The target is bacterial thioredoxin.

Target sequence: MDVSSETFETDVIERSREVPVIVDFWAPWCGPCHMLAPVLEREVERRGGAVELVKVNIDDNPDIARRFAISGIPAVKAFSDGAVVKEFVGAVPPVVVAGFLDALRDEVAA

Starting minibinder: SNLSKKTVEELKEFVEEKIEELLEEVDDDDDKEEVADLTYEAQMEIIEKLMENDADLEGLTFMMAGGQSHREFIKRMAETFVKVIEANQ

Modelled complex:
Amino acid sequence: MDVSSETFETDVIERSREVPVIVDFWAPWCGPCHMLAPVLEREVERRGGAVELVKVNIDDNPDIARRFAISGIPAVKAFSDGAVVKEFVGAVPPVVVAGFLDALRDEVAA
Amino acid sequence: SNLSKKTVEELKEFVEEKIEELLEEVDDDDDKEEVADLTYEAQMEIIEKLMENDADLEGLTFMMAGGQSHREFIKRMAETFVKVIEANQ
Repeated sequence: MDVSSETFETDVIERSREVPVIVDFWAPWCGPCHMLAPVLEREVERRGGAVELVKVNIDDNPDIARRFAISGIPAVKAFSDGAVVKEFVGAVPPVVVAGFLDALRDEVAA
Repeated sequence: SNLSKKTVEELKEFVEEKIEELLEEVDDDDDKEEVADLTYEAQMEIIEKLMENDADLEGLTFMMAGGQSHREFIKRMAETFVKVIEANQ
């Protein structure tokens, strides 16, 4: 799901009060962003709605990129209760994504 | 992972060649979407070459800088790849 400046509060901030929302910050020119996206999609799908995934194009939404101090992409931030609770930067292999999502579930449940 | 000094130099030469090819096709006045497509294609060629040589690409990121020309961005992209390659030596 693509999220913009107009939908970010609803689809990320408010939604994150019901279920953790993973935000993939990307741009069309970013090769490693395109490598990471399918890995994130698959790992999130495997968790059956325990987390949700959205994408923010930083070229189209520079205000969001500034708000969250995005200095390099791909960048991934997990939101819970309207705040960033975990994050990573850069393209990573599937086992790292899985560990990120599993640690997020444990942290939120605690 | 540790790449040999010879492999590191060969990969750096590959990056340099691809970047020179890209810079020959791109002017700062060119359409932003077309330049994005060309830079994406060049990045994927370089990434595939690095992966064929078992380079560790974990954490690979690219910076977006406001006010940067197309050609300046491409040169910074090259520097990022060189740093990643050297980190594998």

Nothing here is measured: every structure and outcome is a computed prediction.

Q: The binder's loop residue F62 rests against the target's W29 and P32 and shares a backbone hydrogen bond with its I73. What does F62Q do?

A: Predicted binding is reduced, and no reliable pose emerges. A polar amide probably suits these two rings less than a hydrophobic side chain does.

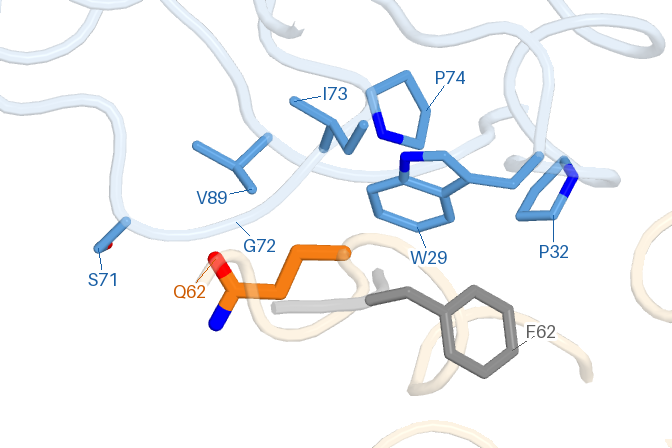
F62Q laid onto the earlier pose, with the old side chain gray, the new one orange and target residues, including W29, P32 and I73, blue. These views use one predicted model apiece and draw its polar contacts as dashes; a bond that most other predictions lack is treated as absent in the text.

Q: In the binder, M51 on helix 2 grazes target M35, and loop residue G59 pairs its backbone with target A91. What about M51R+G59I?

A: This is a poorer predicted binder than the start, with an uncertain pose. Either substitution could be responsible.

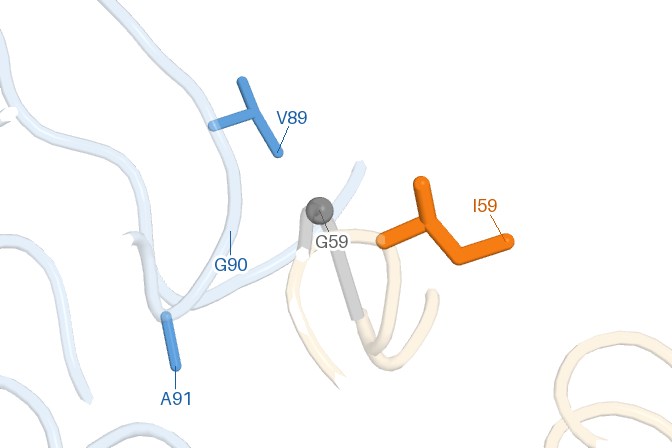
G59I beside target V89, G90 and A91.

Q: Binder I47, on helix 2, leans on target M35. What happens when I47V removes one carbon?

A: The modelled interaction gets weaker, and the binder's placement is unclear. Valine may be too short to reach the methionine.

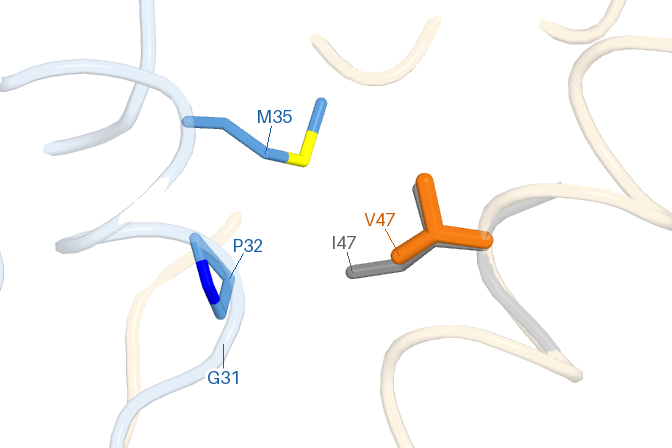
I47V with target G31, P32 and M35.

Q: T39, on the same binder helix, only brushes target W29. How does T39K fare?

A: Predicted binding is improved, making this the best design so far. K39 lies against target W29, plausibly because lysine's long chain can cover part of the indole ring. Binder Q43 also gains contact with target C30, and binder T61 trades packing against target I73 for a hydrogen bond to its backbone.

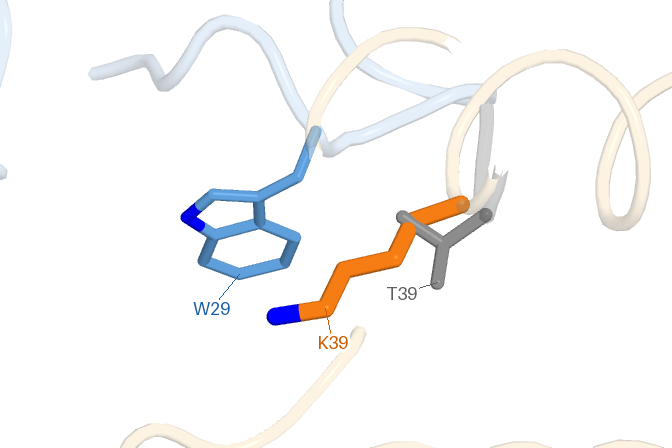
T39K next to target W29.

Q: Binder E48, also on helix 2, has no lasting contact with the target. With K39 kept, what does E48K do?

A: The variant is expected to be a much weaker binder and has no dependable pose. Direct contacts do not explain this, though the charge reversal might disturb the binder itself.

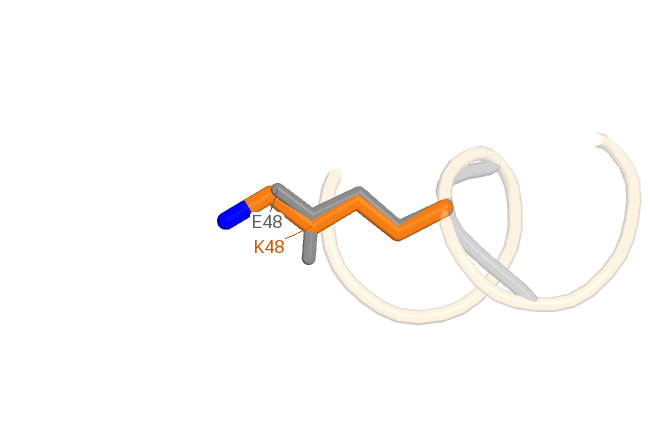
E48K laid onto the earlier pose, with no target residue close enough to draw.

Q: The binder's A65, in the loop, likewise lacks a steady partner on the target. What comes of A65P?

A: The modelled interaction gets much stronger, and P65 joins K39 in the best design so far. The proline meets target W29, and its rigid ring may also steady the loop. Binder T61 now packs against target G72 and I73 but gives up its hydrogen bond, while binder M44 leaves target M35.

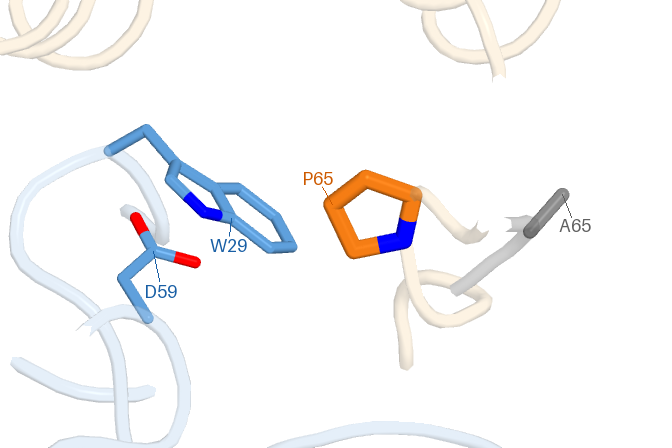
A65P with target W29 and D59.

Q: Binder F62 still sits against target W29 and P32. What if F62E puts an acid there?

A: Predicted binding is sharply reduced, with no trustworthy pose. Burying a charge against nonpolar rings is probably costly, because it must shed its water.

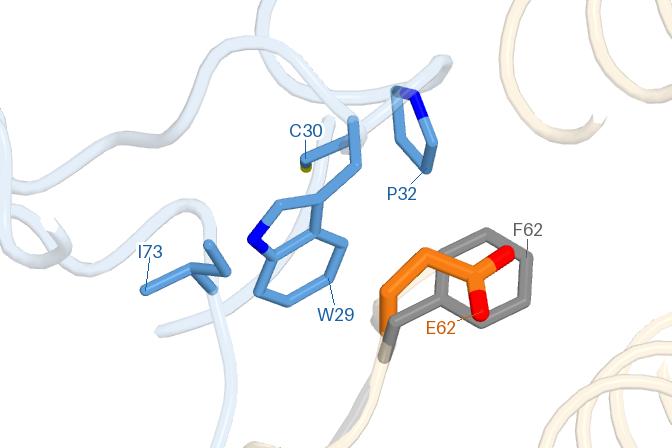
F62E among target W29, C30, P32 and I73.

Q: And F62L, which offers those same target rings an aliphatic side chain?

A: Predicted binding is essentially unchanged, so F62 stays. Leucine keeps both ring contacts and the backbone bond to target I73, and touches target C30, which binder Q43 releases. This suggests that hydrophobic character matters more here than aromaticity.

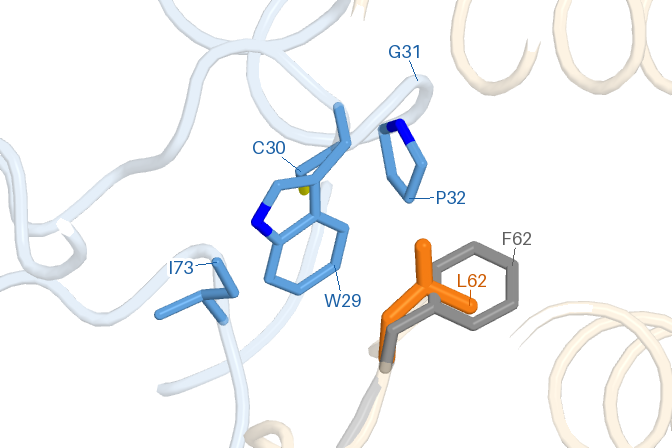
F62L among target W29, C30, P32 and I73.

Q: Binder Y40, on helix 2, touches target W29, G31 and H34. Binder L60, in the loop, touches target P32 and pairs its backbone with target A91. What follows from Y40F+L60V?

A: The result is a far poorer predicted binder that cannot be placed reliably. The missing hydroxyl or the shorter, beta-branched valine could matter, but this trial cannot separate them.

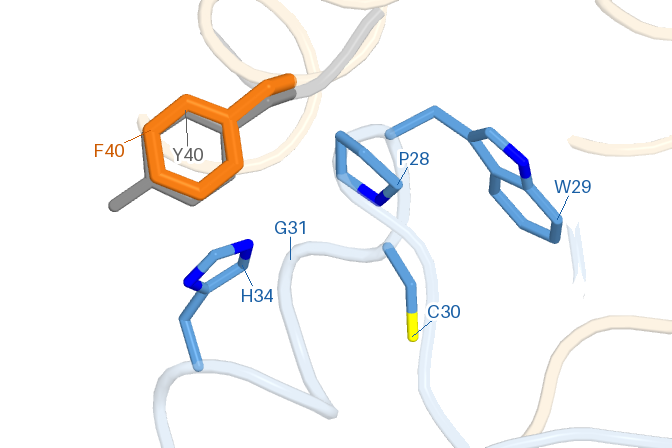
Y40F near target W29, G31 and H34.

Q: F62Y adds a hydroxyl to the binder ring that lies against target W29 and P32. What is the effect?

A: The modelled interaction gets much weaker, and the pose is uncertain. Together with glutamine and glutamate, tyrosine suggests that this site disfavors polar groups.

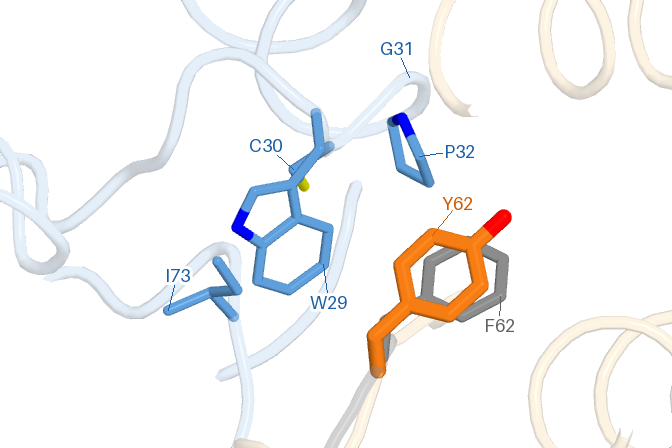
F62Y with target W29, C30, P32 and I73.

Q: Binder A36, on helix 2, sets its methyl group against target W29. How does the larger side chain of A36V do?

A: Predicted binding is greatly reduced, leaving no clear pose. The space may be too tight for valine, which is also less suited to a helix.

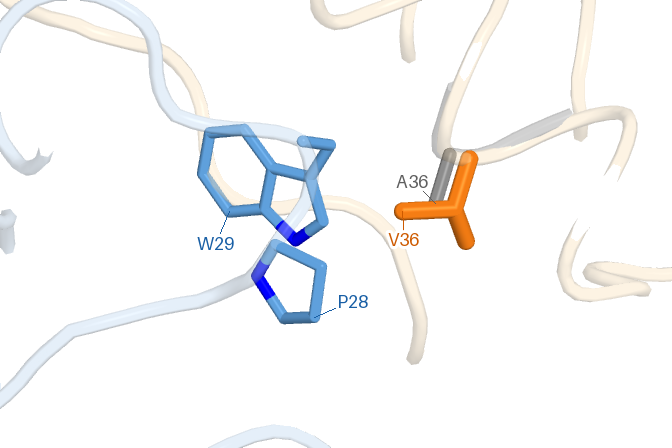
A36V laid onto the earlier pose, by target P28 and W29.

Q: Binder K32, on helix 2, skims target D59, while binder F62 contacts target W29, P32 and I73. What does K32A+F62Y give?

A: It is expected to be a much weaker binder. A32 makes no steady contact, and Y62 keeps phenylalanine's partners. Binder I47 gains target P32, but binder Y40, Q43 and T61 lose target W29, C30 and G72, respectively. Since F62Y alone is very costly, it may account for the result.

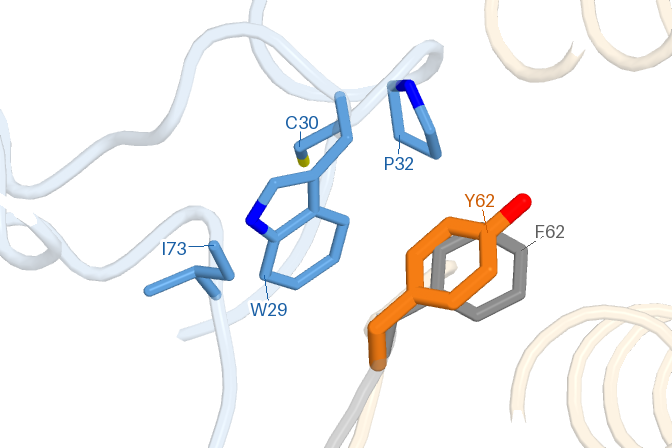
F62Y in the double variant, with target W29, C30, P32 and I73.

Q: Binder Y40 spans target W29, G31 and H34, whereas the binder's loop residue M63 only grazes target W29, S71 and G72. What about Y40S+M63H?

A: This is a better predicted binder, and both substitutions enter the best design so far. S40 keeps only the W29 contact, and H63 hydrogen-bonds to the backbone of target S71. Binder M44, I47 and M64 gain target M35, P32 and A65, respectively, while binder L60 loses target P32 and M64 stops packing against target I70 and S71. The new hydrogen bond may help anchor the loop, but neither substitution can be credited alone.

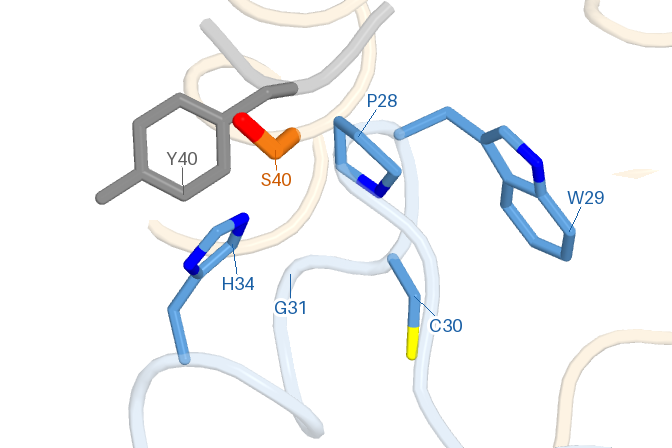
Y40S near target W29, G31 and H34.

Q: The binder's loop residue L57 hardly reaches target A91. What does L57V change?

A: The modelled interaction gets far weaker, with no convincing pose. So faint a contact does not explain it; perhaps leucine supports the loop's shape.

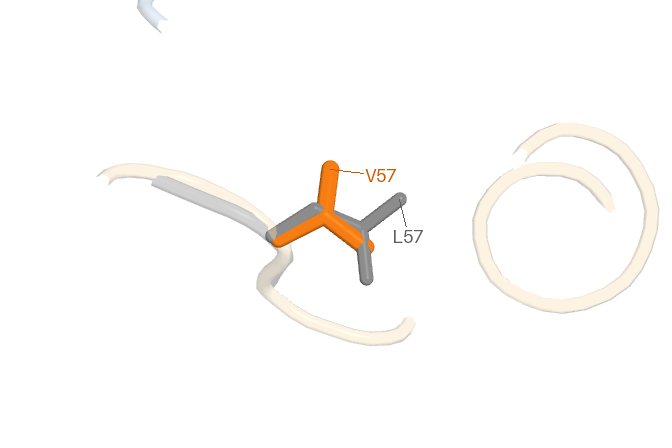
L57V laid onto the earlier pose, with no target residue near enough to show.

Q: Binder G59 shares a backbone hydrogen bond with target A91. What happens when G59V gives it a side chain?

A: Predicted binding is reduced. V59 merely brushes target V89, and both it and binder L60 lose their backbone bonds to A91. The pairing probably depends on glycine's small size or flexibility, which would also fit the trial containing G59I.

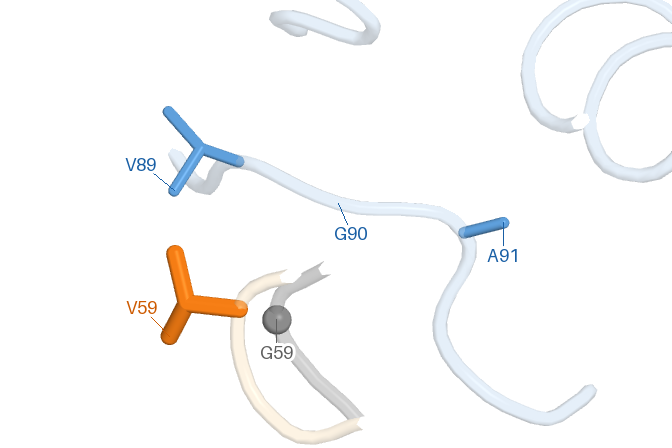
G59V beside target V89, G90 and A91.

Q: In the binder's loop, M64 nestles against target I58 and A65 and pairs its backbone with target S71. How does M64W fare?

A: It makes a much poorer predicted binder. W64 lies against target W29 and keeps none of those contacts. The rigid indole seems unable to fit where flexible methionine does.

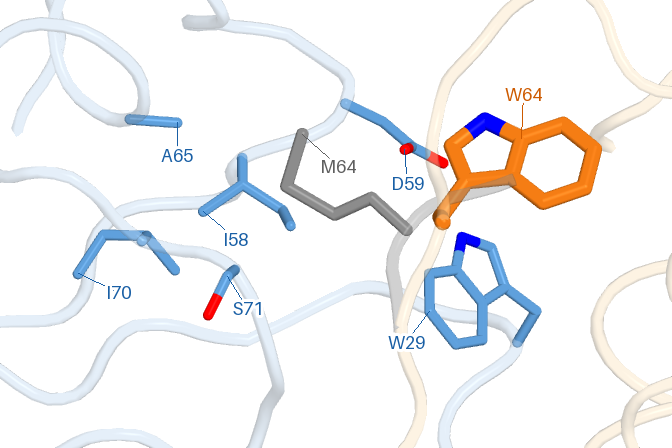
M64W with target W29, I58, A65 and S71.

Q: Binder loop residues L60 and H63 hydrogen-bond to the target backbone at A91 and S71, respectively. What is the result of L60Y+H63T?

A: Predicted binding is greatly reduced. The pose shifts and both bonds vanish, leaving Y60 and T63 just grazing target V89 and E87. Binder G59 also loses its bond to A91, and binder M44 and M64 leave target M35 and A65. Either substitution might pull the loop out of alignment.

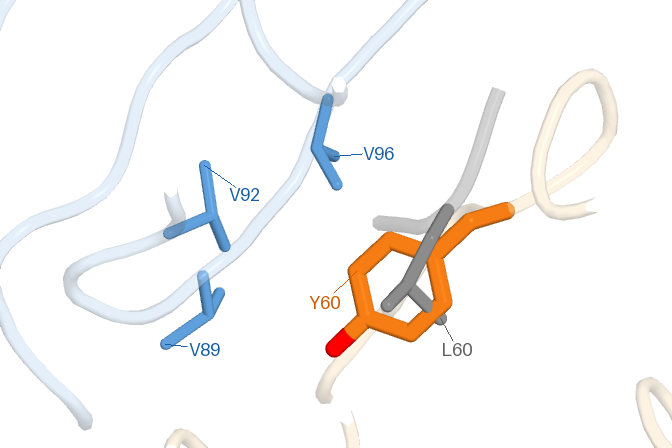
L60Y with the old binder laid onto the new pose, near target V89, V92 and V96.

The best design overall carries T39K+Y40S+M63H+A65P. It has a confidently modelled interface and is expected to be a much stronger binder than the start.

Final sequence: SNLSKKTVEELKEFVEEKIEELLEEVDDDDDKEEVADLKSEAQMEIIEKLMENDADLEGLTFHMPGGQSHREFIKRMAETFVKVIEANQ

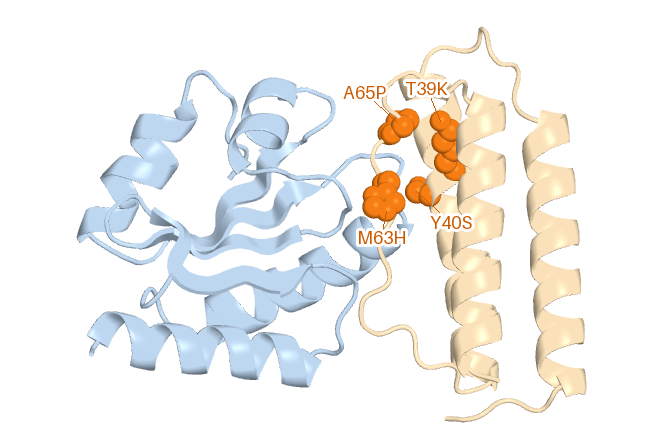
The final complex, with the target pale blue, the binder pale orange and side chains that differ from the start as orange spheres.

The predictions favor a binder loop that hydrogen-bonds along the target's backbone at A91, I73 and S71. In that loop they favor glycine at 59, hydrophobic phenylalanine or leucine at 62, flexible methionine at 64 and proline at 65, with the leucines at 57 and 60 retained, although 60 is only ever changed alongside another position.

They also favor surrounding target W29, with small A36 and long K39 from binder helix 2 joining F62 and P65. Further along that helix, Q43 hydrogen-bonds to the target backbone at W29 and G31, and hydrophobic M44 and I47 cover target M35. Binder S40 and H63 are favored as a pair. The changes to avoid in the binder are polar or charged groups at 62, extra bulk at 36, 59 or 64, shortening to valine at 47 or 57, and lysine at 48.